# Side-chain replacements in a minibinder against a TIGR02293 antitoxin

A surface that mixes tryptophan rings and aliphatic side chains with charged groups poses a double problem: a binder has to cover the nonpolar atoms without depriving the polar ones of partners. Such a site was presented here by a putative toxin-antitoxin system antitoxin component (TIGR02293 family) from Pseudomonadota.

Target sequence: MAANFVDAQVPAAPAAVAQDRTASYLLPPRALGAQTYRLSPVERAQRVKQGVPARELVAVSQAMGLPREQLMRVLGLARSTVERKIAQRGTLSQPEGERLIGLERLIGQVDAMVRESAGGDSGEGAADFDAARWFARWMAEPVAALGGMAPQDLLDTADGREAVSTLLLQIQSGAYA

Starting minibinder, 63 residues: MFEGLSREERFEELLKIAVDALREAKKKGISEGKAMQDADDPELSIYMLNKSFRKELKKRLKE

Structure prediction before any mutation:
């Protein structure tokens, strides 16, 4: 029902509406990871500096099928602070937004990897793959390549997210972790 | 209890499981993505990201 906003309003004038500072959280929740992944590093940095809407965390939690409180714990975010920002339609701080954008990038990486591993030509099947829900299941399981840690234990730091990104690439390339 | 299959034997076994699952999904009108999501085996879902696995899977599904 909340998503009906975009569906109901084909923009007649509104390149400006599409560039609205809140537009990213209005995308279908499943699209956020892929969208964020396709941004350049500079564009992701600009999104974080401009202030990621706190409600984007709610959309990511919905896409992942996780309670948002669990997602906040995984990202190391202060629950009361973020809940207040959600209620007030506020934006995340730069450290908070960086963590959420970093997670979205990993989800989008998975989506891109599945498409690439399918040979790039099976759009129908690959398009239906739910990378966010897959990531949510996968991140909870201990991995020997991470010294027995689960990927979710590493998502609250930039270096941890990079280790998870590298692990995903190793899985794709045939290093069976 | 399990026995230590070689990496090649495990890869082959997972391919057979994936082919069967995707053929069943096709009969039911379920997409590949949904079938991968619904796979009950965490190891199988990891292999669905793997390039070599996906190439071989695609080849066998054409048979």

All structures and binding effects were computed from models of the complex, and none was measured.

In the starting model, binder helix 3 laid Ile46 and Leu49 against a nonpolar patch formed by target Val114, Trp134, Trp138 and Ile171. Binder Gln37, in helix 2, hydrogen-bonded to the backbone of target Asp130, and binder Lys51, in helix 4, formed a salt bridge with target Glu116. Each variant was made from, and compared with, the best design so far, called the parent.

## Ser45→His + Ile46→Thr

Ser45→His + Ile46→Thr gave a predicted better binder than the parent. In helix 3, Ser45 had offered just a hydrogen bond to target Trp134. Histidine also hydrogen-bonded there, and it rested against target Trp134, Arg137 and Trp138. Thr46 kept the isoleucine's contacts with target Trp138 and Ile171. A flat, polar ring plausibly suited this aromatic and charged surface, although neither replacement was tested alone. Both were carried forward.

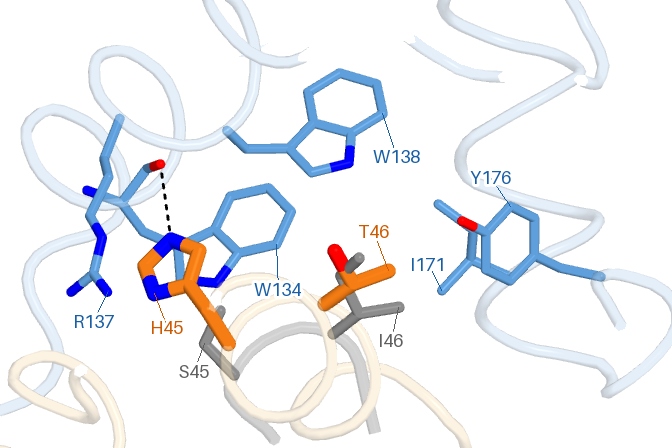
Ser45→His + Ile46→Thr near target Trp134, Arg137, Trp138 and Ile171, with old side chains gray, new ones orange and target residues blue. Dashes in these pictures mark polar contacts in a single prediction; the description keeps to bonds found in a majority of the models.

## Ser31→Tyr + Thr46→Tyr

The Ser31→Tyr + Thr46→Tyr pair sharply reduced predicted affinity. In the parent, loop residue Ser31 hydrogen-bonded to target Asp128, and Thr46 lay against target Trp138 and Ile171. The variant could not be placed reliably on the target, so its contacts could not be interpreted. Either ring may have been too bulky for its position. The parent was kept.

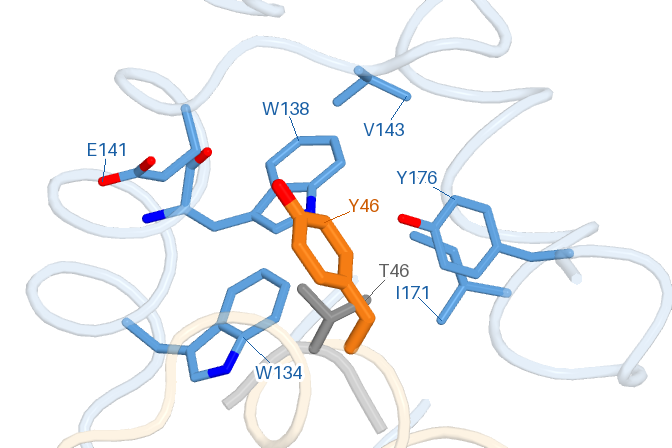
Thr46→Tyr, with the variant superimposed on the parent's pose, near target Trp134, Trp138, Ile171 and Tyr176.

## Arg54→Trp

With Arg54→Trp, the binder far outperformed the parent in the predictions. The arginine, in helix 4, had leaned on target Ser117, whereas tryptophan covered both Ser117 and Ala118. Small side chains leave a helix surface accessible, and a broad, rigid indole probably covered it better than a flexible, charged chain. Elsewhere, binder Asp40 exchanged a backbone hydrogen bond to target Arg137 for a salt bridge, and binder Met48 reached target Trp134. This variant became the parent.

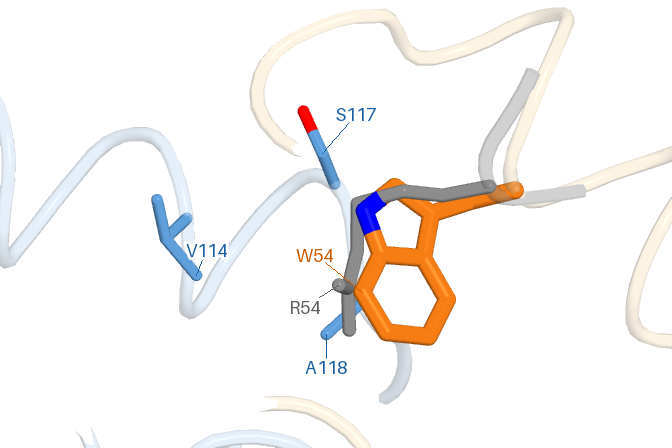
Arg54→Trp beside target Val114, Ser117 and Ala118.

## Asn50→Ser

As for Asn50→Ser, modelled binding stayed about where it was. Asn50, in the loop between helices 3 and 4, had hydrogen-bonded to the backbone of target Ile171. Serine only grazed target Ser117, Ile171 and Gln172. The lost bond was apparently worth little, as often happens when water can take its place. The parent retained Asn50.

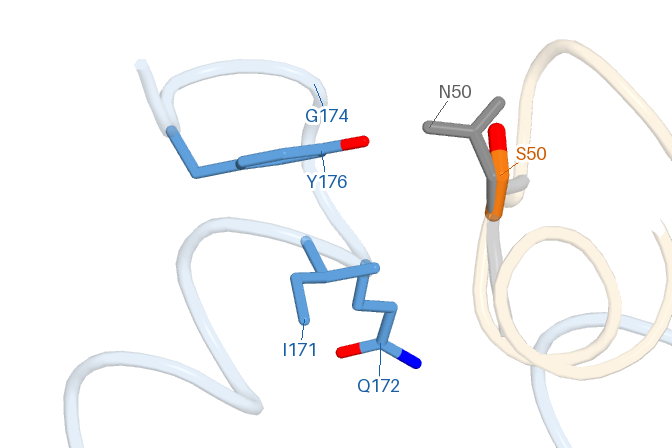
Asn50→Ser near target Ile171, Gln172, Gly174 and Tyr176.

## Ser31→Trp + Lys51→Asn

The Ser31→Trp + Lys51→Asn variant was expected to bind much more weakly than the parent. Ser31 had touched target Ala127 in this parent, while tryptophan reached target Ala118, Gly125 and Phe129. Asn51 preserved the backbone hydrogen bond with target Gln172 and bonded to target Ser117, but the salt bridge to Glu116 disappeared. So did the backbone bond between binder Gly33 and target Gly125. These polar losses may have outweighed the added packing, though the blame could not be assigned to either replacement. Both were dropped.

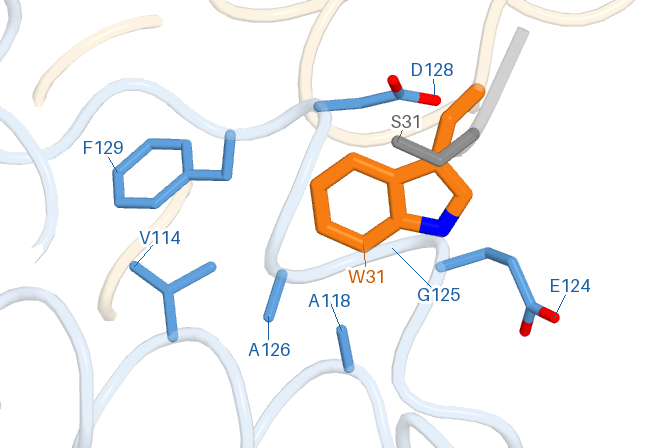
Ser31→Trp among target Ala118, Gly125, Asp128 and Phe129.

## Gly33→Ile

Gly33→Ile made a better binder than the parent, according to the prediction. The glycine, in helix 2, had met target Gly125 through a hydrogen bond between backbones. Isoleucine instead nestled against target Ala118, Gly125 and Phe129. Adding a side chain probably buried nonpolar surface that glycine could not reach, and it may also have steadied the helix. Although binder Met48 lost touch with target Trp134, Ile33 was carried forward.

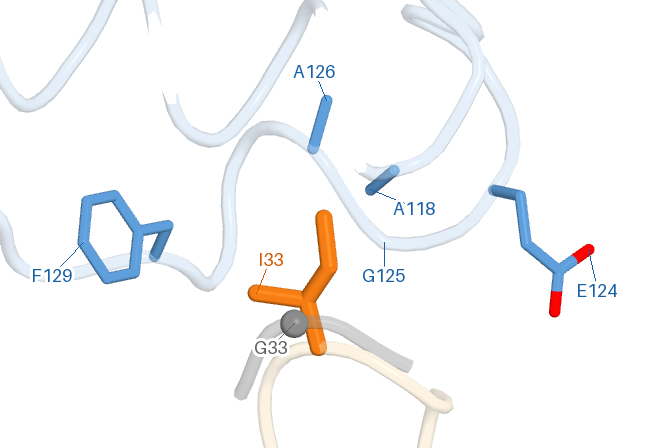
Gly33→Ile beside target Ala118, Gly125 and Phe129.

## Met48→Tyr

The Met48→Tyr replacement greatly reduced computed affinity. Methionine, in helix 3, had contacted target Phe129, and tyrosine touched Trp134 as well. However, binder Ile33 lost contact with target Ala118, as did binder Lys34 with target Asp128. The stiff ring may have disturbed the seating of helix 2, or brought its hydroxyl into nonpolar surroundings. An added aromatic contact was thus no guarantee of a better fit, and the parent was kept.

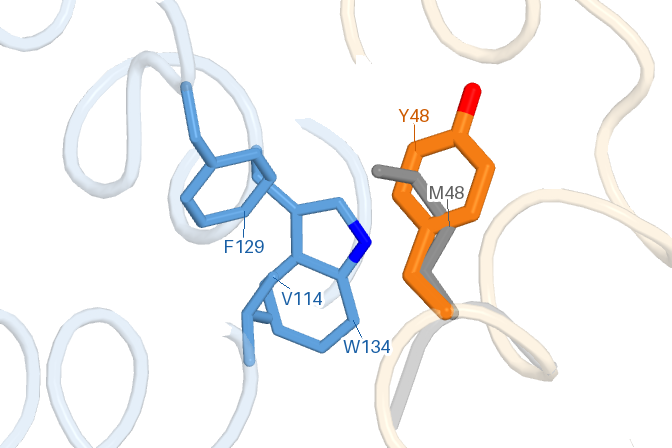
Met48→Tyr facing target Val114, Phe129 and Trp134.

## Leu49→Ala

With Leu49→Ala, the binder was predicted to underperform the parent. From helix 3, leucine had reached target Met113, Val114, Trp134 and Ile171. Alanine kept the backbone hydrogen bond to target Ser117 but packed only against Trp134. A methyl group was presumably too small to fill this hydrophobic hollow, so Leu49 stayed.

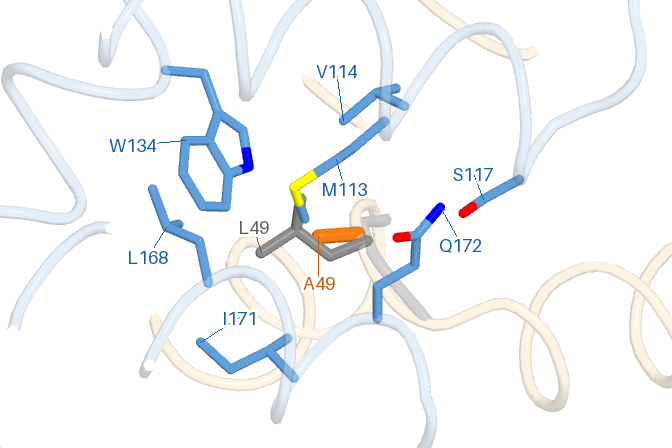
Leu49→Ala amid target Met113, Val114, Ser117, Trp134 and Ile171.

## Ile33→Arg

In the case of Ile33→Arg, predicted binding was essentially unchanged. Arginine gave up target Ala118 and Gly125, kept Phe129, and reached Val114 and Arg115. It formed a salt bridge with target Asp128, but also brought its positive charge close to that of Arg115. Attraction and repulsion may have roughly cancelled, while the packing against Phe129 survived. Ile33 remained in the parent.

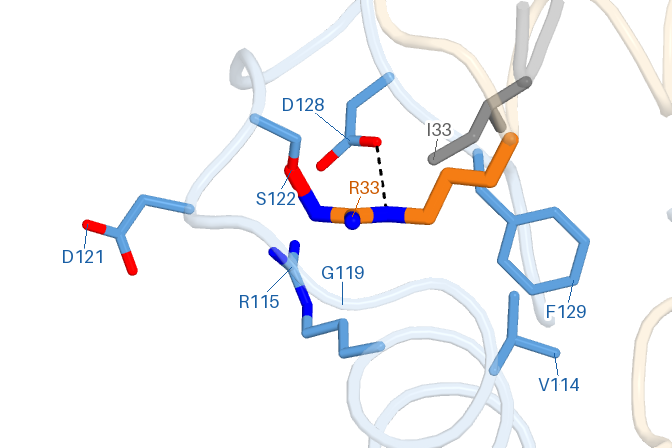
Ile33→Arg near target Val114, Arg115, Asp128 and Phe129.

## Tyr47→Met + Met48→Ile

The Tyr47→Met + Met48→Ile variant was expected to bind more strongly than the parent. Position 47, in helix 3, made no consistent contact with the target before or after. Its neighbour Ile48 fitted against target Val114, Phe129 and Trp134, where methionine had packed only against Phe129. Binder Gln37 also gained contact with target Trp134. A compact, branched side chain plausibly matched this recess, although an indirect contribution from Met47 could not be excluded. Both replacements entered the parent.

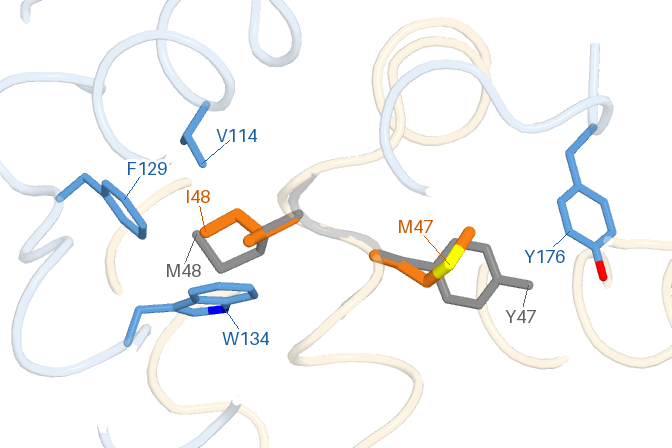
Tyr47→Met + Met48→Ile with target Val114, Phe129, Trp134 and Tyr176.

## Leu49→Val

Leu49→Val left the binder on par with the parent in the predictions. Valine retained leucine's packing against target Met113, Trp134 and Ile171, along with the backbone hydrogen bond to Ser117, and it also touched Gln172. Taken with the alanine result, this suggested that the position needed enough aliphatic bulk to span the hollow, with some freedom of shape. Leu49 was kept.

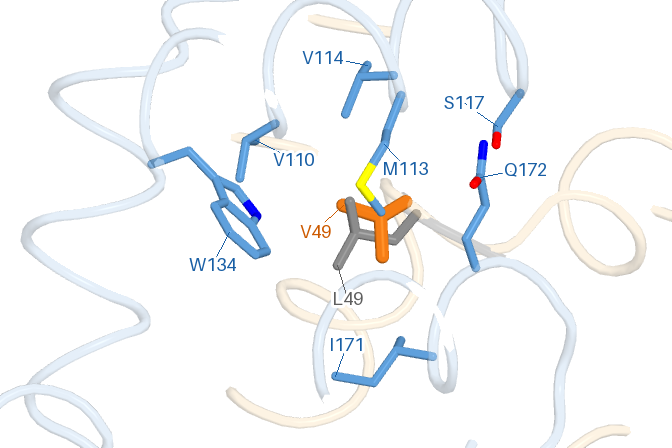
Leu49→Val amid target Met113, Trp134, Ile171 and Gln172.

## Arg7→Trp + Ile48→Leu

The Arg7→Trp + Ile48→Leu pair lowered modelled affinity. In helix 1, Arg7 had only brushed target Tyr176, whereas tryptophan lay against Ala175, Tyr176 and Ala177 at the target's C terminus. Leu48, however, made only glancing contact with target Val114, Phe129 and Trp134, where isoleucine had been well seated. Leucine branches one carbon farther from the backbone, so a mismatch of shape was a reasonable explanation, though Trp7 may also have contributed. Neither was adopted.

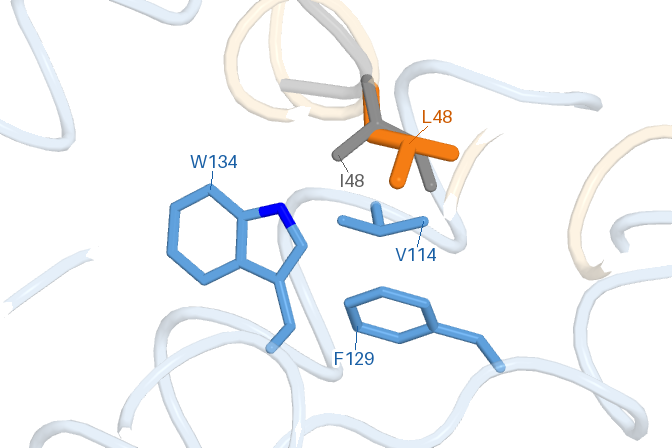
Ile48→Leu facing target Val114, Phe129 and Trp134.

## Asp38→Ser

With Asp38→Ser, the binder was computed to perform like the parent. At this helix 2 position, both residues merely skimmed target Arg137. The aspartate had formed no salt bridge with it, which probably explained why removing the charge mattered so little. The parent was unchanged.

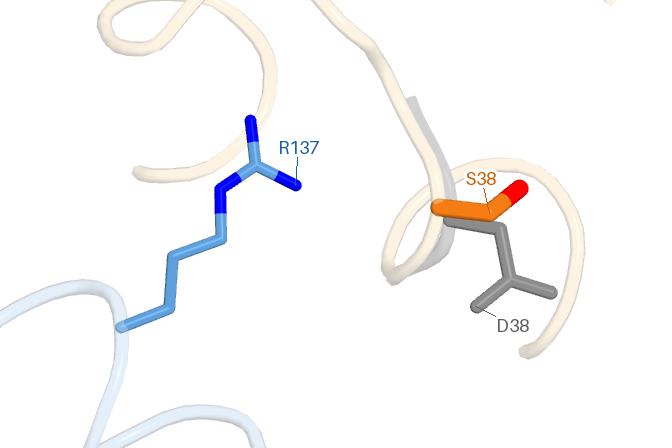
Asp38→Ser beside target Arg137.

## Thr46→Tyr

When Thr46→Tyr was made alone, predicted binding became much worse. Threonine had sat against target Trp138 and Ile171. Tyrosine kept Ile171 but exchanged Trp138 for Tyr176, which suggested that the ring did not fit the space occupied earlier by isoleucine or threonine. It may also have contributed to the poor result with Ser31→Tyr, although that variant had a different parent. Thr46 was retained.

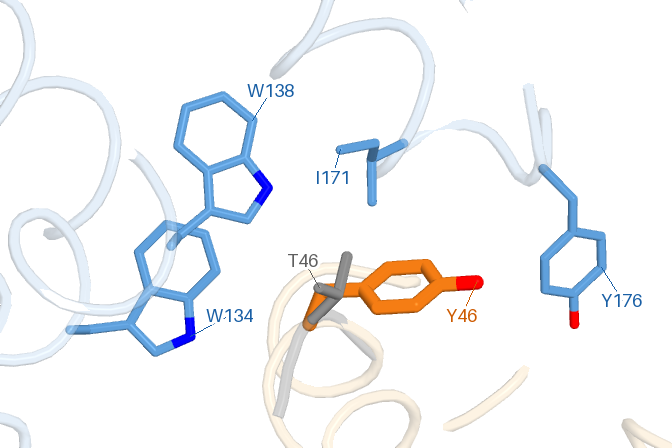
Thr46→Tyr near target Trp134, Trp138, Ile171 and Tyr176.

## His45→Pro + Trp54→Arg

The His45→Pro + Trp54→Arg variant was expected to show far weaker binding than the parent. Proline kept a backbone hydrogen bond to target Trp134 but lost histidine's side-chain bond and its packing against Trp134, Arg137 and Trp138. Arg54 only skirted target Val114, Ser117 and Glu124, where tryptophan had covered Ser117 and Ala118. Reversing the earlier gain at position 54 probably accounted for some of the loss, leaving proline's share uncertain. Both replacements were discarded.

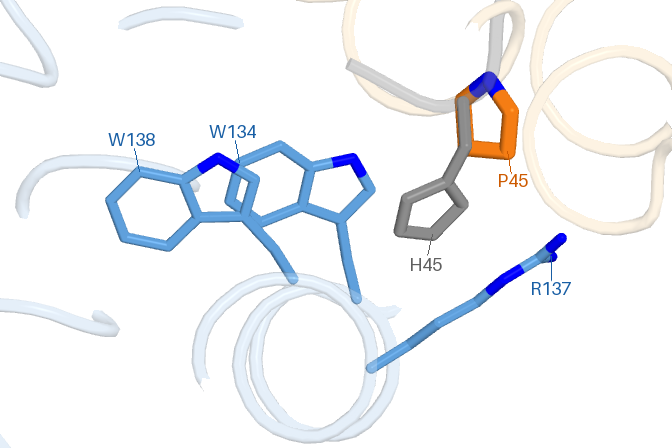
His45→Pro beside target Trp134, Arg137 and Trp138.

## Phe11→Arg

Phe11→Arg gave a binder predicted to be about level with the parent. Neither side chain at this helix 1 position made lasting contact with the target, which probably explained why so large a chemical change was tolerated. Binder Ile33 lost its contact with target Asp128 at no evident cost. Phe11 was kept.

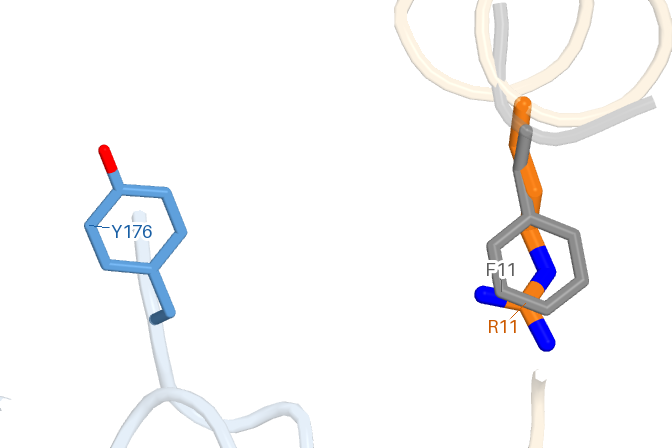
Phe11→Arg with target Tyr176.

## The final design and what the target favored

The best design overall carried Gly33→Ile + Ser45→His + Ile46→Thr + Tyr47→Met + Met48→Ile + Arg54→Trp. It was predicted to bind far better than the starting design, and its interface was modelled with confidence.

Final sequence: MFEGLSREERFEELLKIAVDALREAKKKGISEIKAMQDADDPELHTMILNKSFWKELKKRLKE

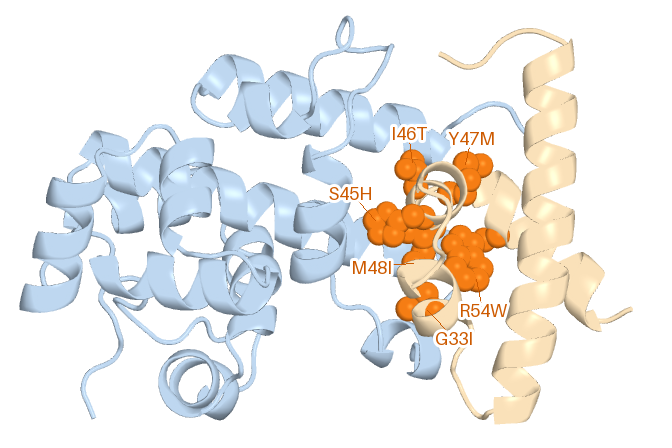
The whole final complex, with the target pale blue, the binder pale orange and side chains that differ from the start as orange spheres.

The predictions favored a binder whose helix 3 closely matched the nonpolar patch around target Trp134. Position 49 needed a medium-sized aliphatic side chain, either leucine or valine. The preferred neighbours were a compact isoleucine at 48, a modest threonine at 46, and a histidine able to both pack and hydrogen-bond at 45, although each of these arrived as part of a pair.

On the flanks, the clearest individual gains came from tryptophan at binder position 54, over target Ser117 and Ala118, and from a side chain at 33 that reached target Phe129, with isoleucine and arginine serving about equally. Binder Gln37 and Lys51 supplied polar links to target Asp130 and Glu116 in both the starting and final models, while positions 11, 38 and 50 tolerated the replacements tried.

The predictions argued against tyrosine at 46 or 48 and alanine at 49. With less certainty, since they were tested only in pairs, they also disfavored large aromatics at 31, proline at 45, leucine at 48 and the loss of Lys51. Added bulk paid off at flanking positions 33 and 54, whereas the centre of the interface appeared to reward a close match of shape.